# Designing a minibinder against a DhaL domain

A leucine on one of the target's helices, with acidic residues to one side and a loop to the other, is the landmark of this site. The target is a DhaL domain-containing protein from a Marinimicrobia bacterium, and the binder has 72 residues. Every structure and binding verdict here comes from computation, not measurement.

Target sequence: MKIKYIDGFRLQRAFQAGINHVITRKDYLNKINVFPVPDGDTGTNMAFTLATISEETKSNNNKQVSKVADAIADASLNGARGNSGSILAQFFVGFADGVSQLQKLTPKRFSQAIRTAKNYSYDALSEPKEGTILSVISDWADSVKNIHEKHDDFVKILDFAFEEAKESLRKTPEKLAILKKSGVVDAGAQGFVDFLEGIQHFI

Starting binder: SDKEEIEEYSRVVINFLRLARRLKEEGNKSLEKRVVKAAKKHAKELLKLLKKYKDKEGIKAVKKILKILKKF

The predicted pose of the binder on its target:
């Protein structure tokens, strides 16, 4: 199946699929949570933030992609919890800014919006750190930028970008000593990959 | 712990205040207004928590932040 455009209906459904998968992964994400503090609630905070988005947006379906992105951004601002939740909220606000007034997304426009979302997520922290969710967001955004020029099919673009995001996740212990010492990947980064995996399985 | 809970809420409030300032500088008034509204909501929740734990310095800091947010 080829997907050349993402309208608001497709964005909403893909997003819901991603949320549902992260929620199923909550206990694992809490288990591997060692950065910045091993408090065991990263998966809970991510799941709460994403569940709030799901609940607040499920009845706000709109064909216009910018309207769906705006609703997701508002819901993420309302539901943000903890460090990972606030980074996700900044990501979704940046995405909404990047798709402002658009009816639908081409691969090029999607790539540009994802890069804006990445920039907002990095600006959330006074001291952004590699080896975290930020590394995976950045590498994923770069992979979308690189591949969209070669393919006009979102299925192929998101497949390629998902494989790159998994590789980026696997490398997080190389970039952050506490992860290497503990033998785990970053829990927030894993949660973001789980979100992308849910989207991947939907498509 | 109480200290960890306060830190979590504080991070959200500080992050959203920073985002609101960025959106103001960019001239994106629609998103600015929505972020300011969310920041106020989280700051009020943080204020309740700080009062529960009688954190006088935290209360003073968050009241300052709420003043800034009201003038956006």
């Amino acid at each position: 199946m080829k997907i050349k455009y993402i309208d608001g209906f497709r964005l909403q459904r893909a997003f819901q699929a991603g949320i549902n998968h992260v929620i199923t992964r909550k206990d694992y994400l809490n288990k591997i949570n060692v950065f910045p503090v091993p408090d065991g609630d990263t998966g809970t905070n991510m799941a709460f933030t994403l569940a709030t988005i799901s609940e607040e947006t499920k009845s706000n379906n709109n064909k216009q992609v910018s309207k769906v992105a705006d609703a997701i951004a508002d819901a993420s601002l309302n539901g943000a919890r903890g460090n990972s939740g606030s980074i996700l909220a900044q990501f979704f606000v940046g995405f909404a800014d990047g798709v402002s007034q658009l009816q639908k997304l081409t691969p090029k426009r999607f790539s540009q919006a994802i890069r804006t979302a990445k920039n907002y997520s990095y600006d959330a922290l006074s001291e952004p750190k590699e080896g975290t969710i930020l590394s995976v967001i950045s590498d994923w955004a770069d992979s979308v930028k690189n591949i969209h020029e070669k393919h006009d099919d979102f299925v192929k673009i998101l497949d390629f970008a998902f494989e790159e995001a998994k590789e980026s996740l696997r490398k997080t212990p190389e970039k952050l000593a506490i992860l290497k010492k503990s033998g785990v990947v970053d829990a927030g980064a894993q949660g973001f990959v789980d979100f992308l995996e849910g989207i991947q399985h939907f498509i | 712990s109480d200290k960890e809970e306060i830190e979590e809420y504080s991070r959200v409030v500080i992050n959203f205040l920073r985002l609101a300032r960025r959106l103001k500088e960019e001239g994106n008034k629609s998103l600015e207004k929505r972020v300011v509204k969310a920041a106020k909501k989280h700051a009020k929740e943080l204020l309740k928590l700080l009062k529960k734990y009688k954190d006088k310095e935290g209360i003073k800091a968050v009241k300052k932040i709420l003043k800034i947010l009201k003038k956006f």

The binder's first helix runs past target Gly82, Asn83, Ser86 and Tyr120, its second passes target Asp70 and Asp74, and both meet that leucine, Leu77. Each mutant is made from, and compared with, the best design so far, called the template.

## 1. Position 34

Would histidine in place of Arg34 be a step backward for this binder?

Result: No, the prediction is closer to standing still. On the second helix, arginine forms salt bridges with target Asp70 and Asp74. Histidine gives these up but lies against Asp74 and hydrogen-bonds to it, which may compensate. The template stays.

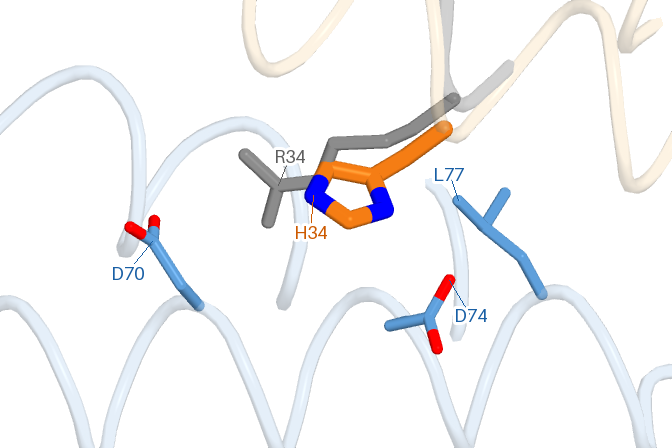
Histidine (orange) replaces binder Arg34 (gray) beside target Asp70, Asp74 and Leu77 (blue). In every panel, a dashed line is a polar contact in that particular model; some don't hold up in repeat predictions, and the text doesn't count them.

## 2. Positions 16 and 35

Claim: leucine in place of both Phe16 and Val35 makes a better binder. Agree or disagree?

Result: Disagree; predicted binding is worse. From the first helix, phenylalanine rests against target Leu77, Ala80 and Ala89, whereas leucine only grazes Leu77 and Gln90. Binder position 35 meets Leu77 either way, so the lost ring is the likelier cause, though it is not isolated here. Neither change is kept.

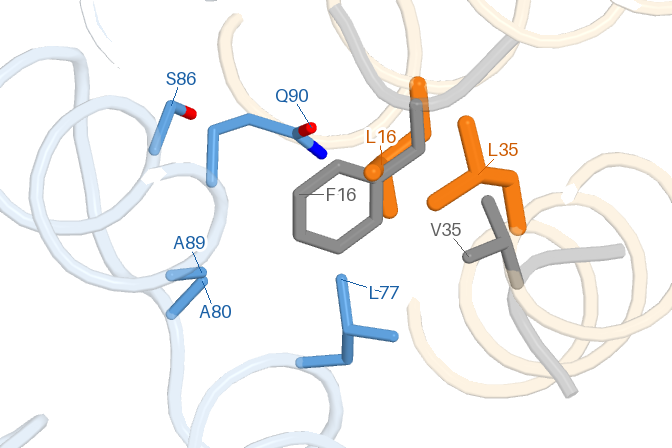
Leucines replace binder Phe16 and Val35 near target Leu77, Ala80 and Ala89.

## 3. Positions 16 and 22

Tighter or looser binding with glutamate in place of Phe16 and tyrosine in place of Arg22?

Result: Far looser, as modelled. Glutamate brings a charge to the nonpolar patch and hardly reaches target Leu77 and Gln90. Tyrosine, further along the first helix, retains arginine's contact with target Tyr120 but loses its salt bridge to Asp123. Either change could hurt, and both are dropped.

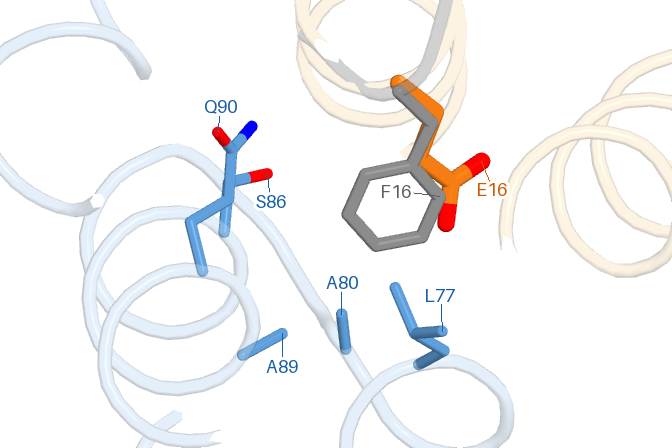
Glutamate replaces binder Phe16 near target Leu77, Ala80 and Gln90.

## 4. Position 42

What verdict describes the predicted effect of arginine in place of His42?

Result: None. This second-helix histidine hydrogen-bonds to the backbone of target Leu77, and arginine also reaches those of Asn78 and Ala80. Binder Lys41 meanwhile loses its own bond to Asn78, so gains and losses may cancel. The template keeps histidine.

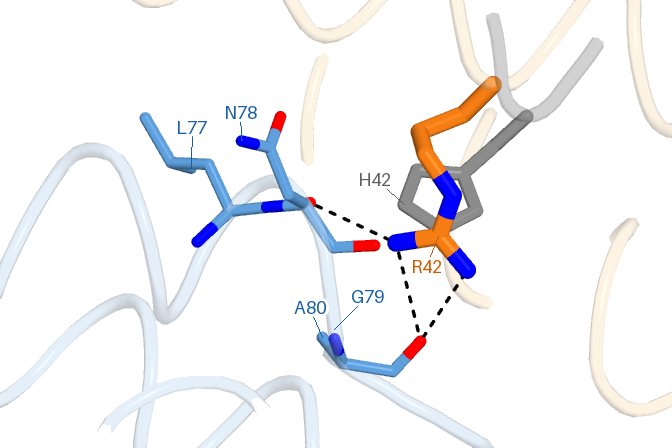
Arginine replaces binder His42 beside target Leu77, Asn78 and Ala80.

## 5. Positions 31 and 34

Would arginine in place of Leu31, with tyrosine in place of Arg34, set the binder back?

Result: No, it is predicted to hold its ground. Tyrosine leans on target Asp74 without the old salt bridges. One helical turn away, where leucine simply touched target Asp97, the new arginine pairs with Asp70, Asp74 and Asp97 and contacts Val93. The positive charge appears to do similar work from a new position. The template is unchanged.

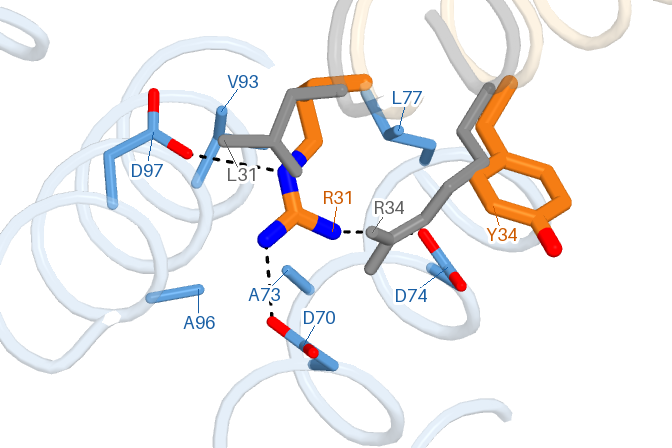
Arginine and tyrosine replace binder Leu31 and Arg34 near target Asp70, Asp74 and Asp97.

## 6. Positions 35 and 42

Claim: glycine in place of Val35 and phenylalanine in place of His42 improve on the template. Agree or disagree?

Result: Disagree; this mutant is expected to bind worse. Glycine, lacking a side chain, loses most of valine's contact with target Leu77. Phenylalanine settles against target Ala80 but cannot make histidine's hydrogen bond to the Leu77 backbone. Either loss could matter, and neither change goes forward.

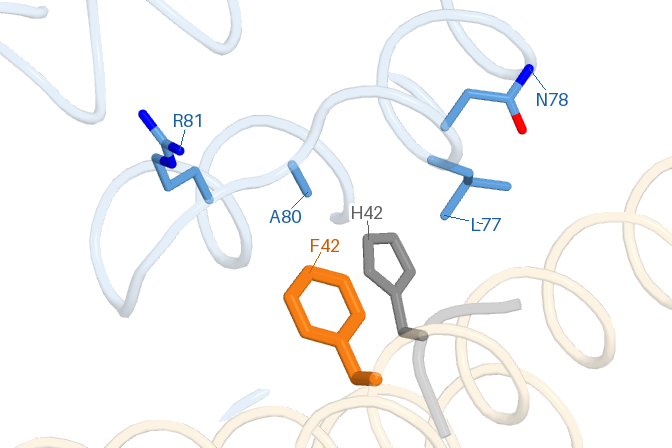
Phenylalanine replaces binder His42 near target Leu77, Asn78 and Ala80.

## 7. Position 34

Does binding tighten or loosen with glutamate in place of Arg34?

Result: It is predicted to loosen greatly. No reliable bound arrangement emerges, so the new contacts are unknown. A negative side chain where arginine paired with target Asp70 and Asp74 would plausibly be repelled by both. Arginine stays.

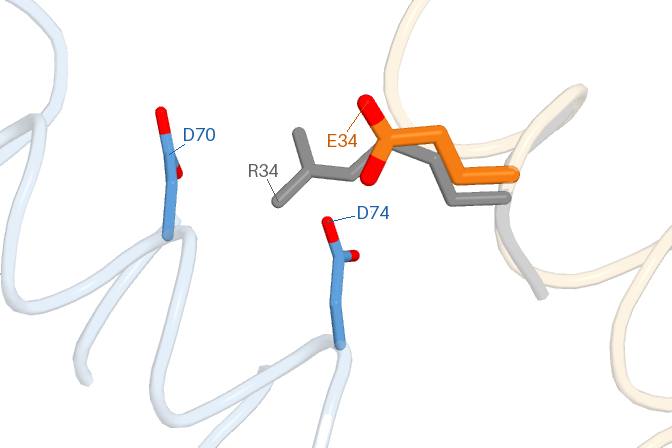
Glutamate replaces binder Arg34 near target Asp70 and Asp74, with the mutant laid onto the template's pose.

## 8. Position 16

What is the computed consequence of serine in place of Phe16?

Result: Decline. Small, polar serine makes no lasting contact where the ring covered target Leu77, Ala80 and Ala89. Since this change comes alone, it suggests that reaching that patch matters. The template keeps phenylalanine.

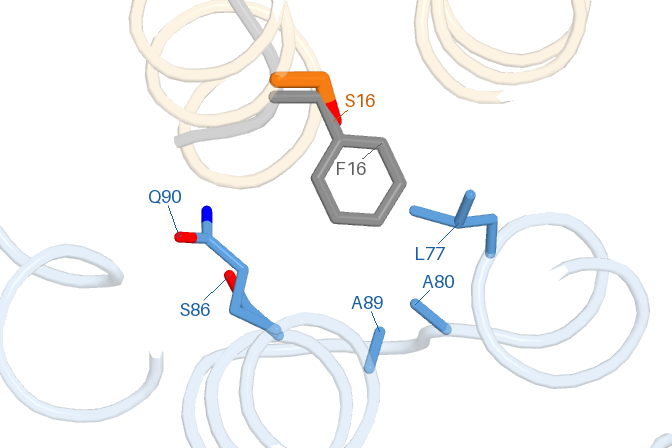
Serine replaces binder Phe16 opposite target Leu77, Ala80 and Ala89.

## 9. Positions 15 and 26

Would valine in place of Asn15 and asparagine in place of Glu26 be a step backward?

Result: No, modelled binding stays about level. Midway along the first helix, valine trades hydrogen bonds with target Ser86 and Gln90 for packing against them and Ala124. Asparagine preserves glutamate's hydrogen bond to target Tyr120 and removes a negative charge near Asp97. Together they bring no clear gain, and the template stands.

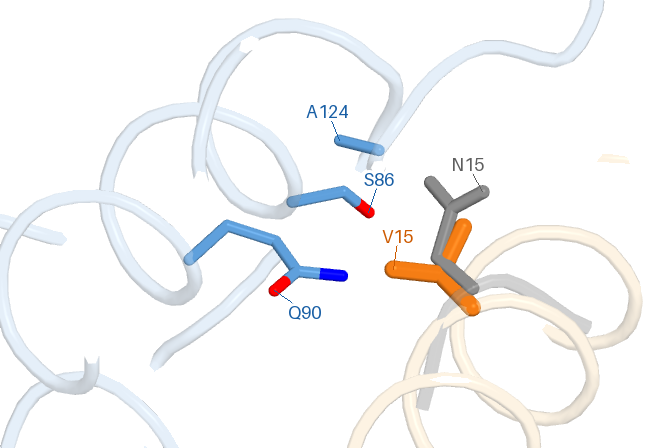
Valine replaces binder Asn15 beside target Ser86, Gln90 and Ala124.

## 10. Position 16

Claim: the mutant with valine in place of Phe16 outdoes the template. Agree or disagree?

Result: Disagree; computed binding is weaker. Valine is nonpolar but short, and it has no steady hold on the target patch around Leu77 that phenylalanine covers. Hydrophobicity without reach seems insufficient, and the change is discarded.

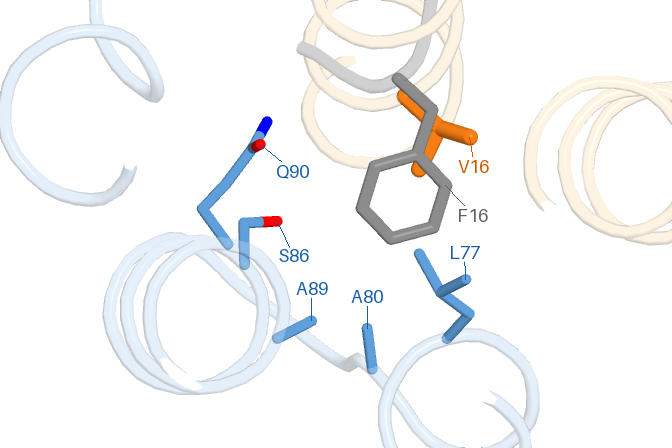
Valine replaces binder Phe16 opposite target Leu77, Ala80 and Ala89.

## 11. Position 18

Tighter or looser with lysine in place of Arg18?

Result: Neither, really, by prediction. This first-helix arginine hydrogen-bonds to the backbone of target Ala124, and lysine bonds to that of neighbouring Asp123. Either long, positive donor appears to serve. The template retains arginine.

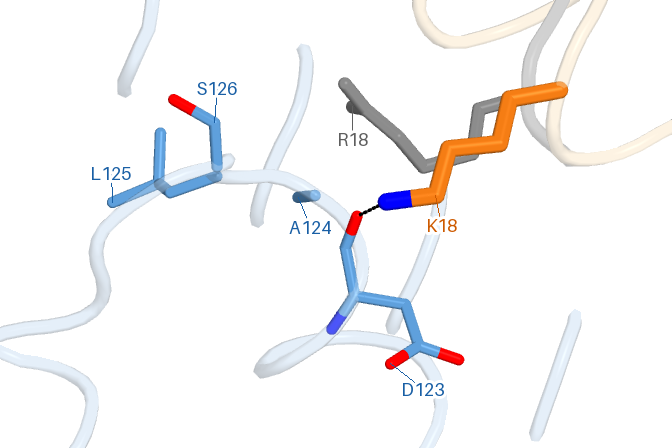
Lysine replaces binder Arg18 near target Asp123 and Ala124.

## 12. Positions 12 and 22

Which word sums up glutamine in place of Val12 together with tyrosine in place of Arg22?

Result: Decline, and the predicted drop is large. Glutamine, like valine, only skims the target around Ala80, Gly82 and Ser86. Tyrosine still touches target Tyr120 but forfeits the Asp123 salt bridge, and binder Glu26 loses its bond to Tyr120. Both mutants carrying Tyr22 fare far worse, which casts suspicion on it without isolating it. Neither change is kept.

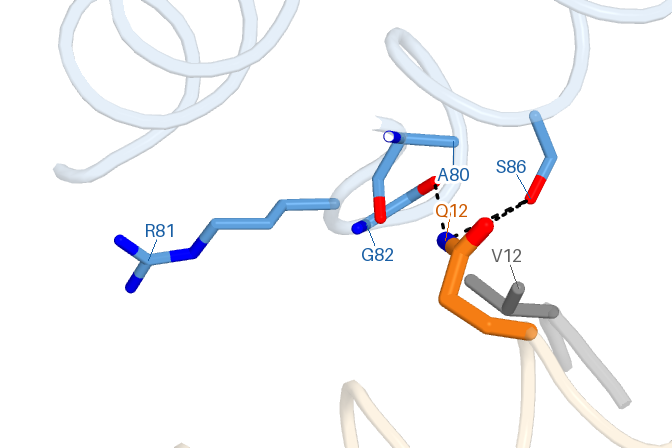
Glutamine replaces binder Val12 near target Ala80, Arg81, Gly82 and Ser86.

## 13. Position 11

Would glutamine in place of Arg11 be a step backward for this binder?

Result: No, it is a large predicted step forward. On the first helix, arginine merely rests on target Asn83, while glutamine fits against Gly82 and Asn83 and hydrogen-bonds to the Asn83 backbone. Binder Val12, Asn15 and Phe16 gain contacts with target Gly82, Asn83 and Ser86, respectively, although binder Leu19 and Glu26 let go of target Val93 and Tyr120. The shorter, neutral side chain may seat this stretch of helix more closely. This mutant becomes the template.

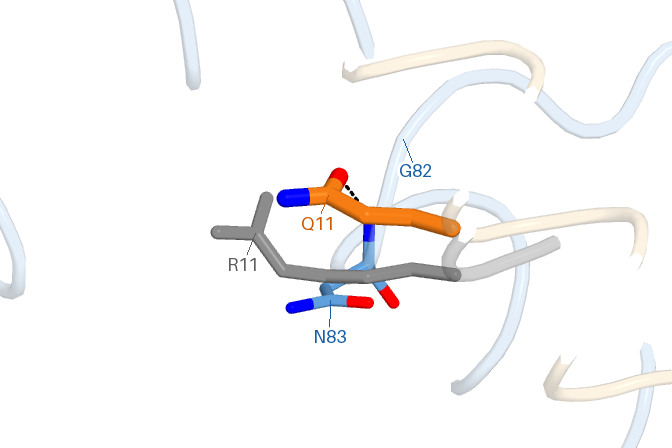
Glutamine replaces binder Arg11 beside target Gly82 and Asn83.

## 14. Positions 4 and 16

Claim: lysine in place of Glu4 and histidine in place of Phe16 make a better binder. Agree or disagree?

Result: Agree, it is predicted to bind better. Early in the first helix, glutamate sits near the like charge of target Asp41; lysine instead lies against Asp39, probably easing repulsion. Histidine gives up phenylalanine's contacts with target Ala80, Ser86 and Ala89, but keeps a ring on Leu77 and hydrogen-bonds to its backbone. Binder Arg18 also gains a bond to the backbone of target Asp123. The credit cannot be divided, and both changes join Gln11 in the template.

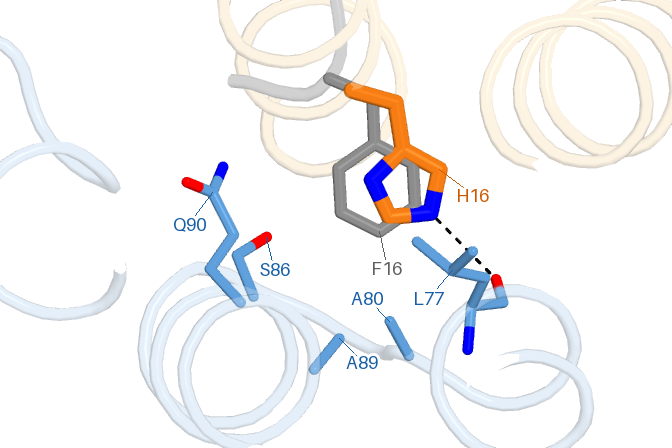
Histidine replaces binder Phe16 near target Leu77, Ala80, Ser86 and Ala89.

## 15. Position 34

Is binding tighter or looser with lysine in place of Arg34?

Result: Looser, in the prediction. In this template arginine forms salt bridges with target Asp70 and Asp74 and hydrogen-bonds to the Asp70 backbone. Lysine has the same charge yet only brushes those residues and Leu77. Since histidine is tolerated in the starting design, steady contact may count for more than positive charge alone. Arginine remains.

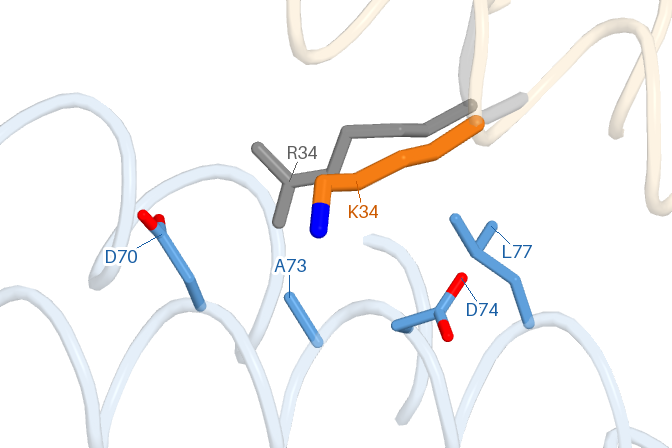
Lysine replaces binder Arg34 near target Asp70, Asp74 and Leu77.

## 16. Positions 9 and 15

What effect is expected from arginine in place of Tyr9 and alanine in place of Asn15?

Result: None. The first-helix tyrosine has no stable target contact, and arginine lands near the like charge of target Arg81. Alanine loses asparagine's hydrogen bonds to target Asn83 and Ser86, while its backbone still bonds to Gln90. Binder Arg22 and Glu26 gain contacts with target Tyr120, but the contacts do not clearly explain the even outcome. The template stays.

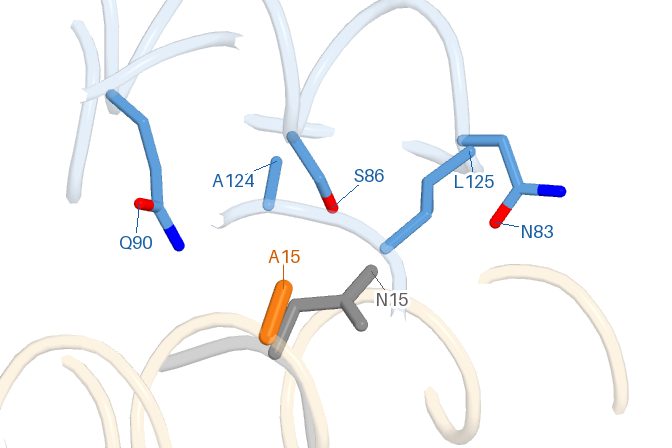
Alanine replaces binder Asn15 near target Asn83, Ser86 and Gln90.

## Which design comes out best?

Mutant 14 does, carrying lysine in place of Glu4, glutamine in place of Arg11 and histidine in place of Phe16. It is predicted to bind far better than the starting design, and its interface is modelled with confidence.

Final binder: SDKKEIEEYSQVVINHLRLARRLKEEGNKSLEKRVVKAAKKHAKELLKLLKKYKDKEGIKAVKKILKILKKF

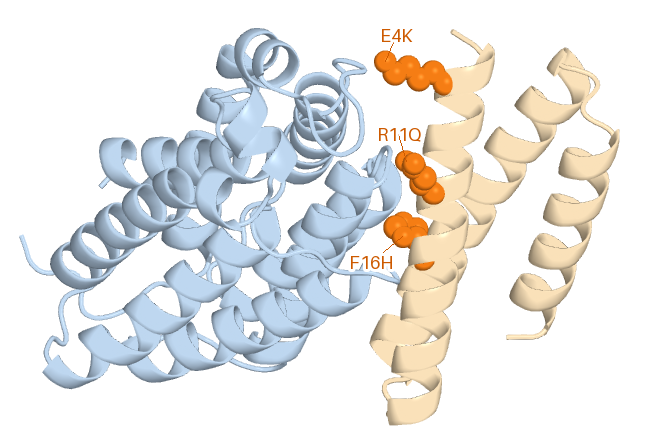
The final complex shows the target in pale blue and the binder in pale orange, with side chains that differ from the start as orange spheres.

## What does this target want from a binder?

The predictions most clearly favor glutamine at binder position 11, against target Gly82 and Asn83. At binder position 16 they favor a ring that reaches target Leu77: phenylalanine, or histidine when accompanied by binder Lys4 beside the target's acidic loop. Arginine suits binder position 34, facing target Asp70 and Asp74, with histidine about equal in the starting design.

Paired changes suggest, less firmly, keeping binder Arg22 for its salt bridge to target Asp123, along with a nonpolar side chain at binder position 35 and a hydrogen-bond donor at 42, both facing target Leu77. Binder positions 15 and 18 appear more forgiving.

The predictions disfavor small side chains at binder position 16, lysine at 34 and possibly tyrosine at 22, and they strongly disfavor glutamate at 34, opposite the target's aspartates.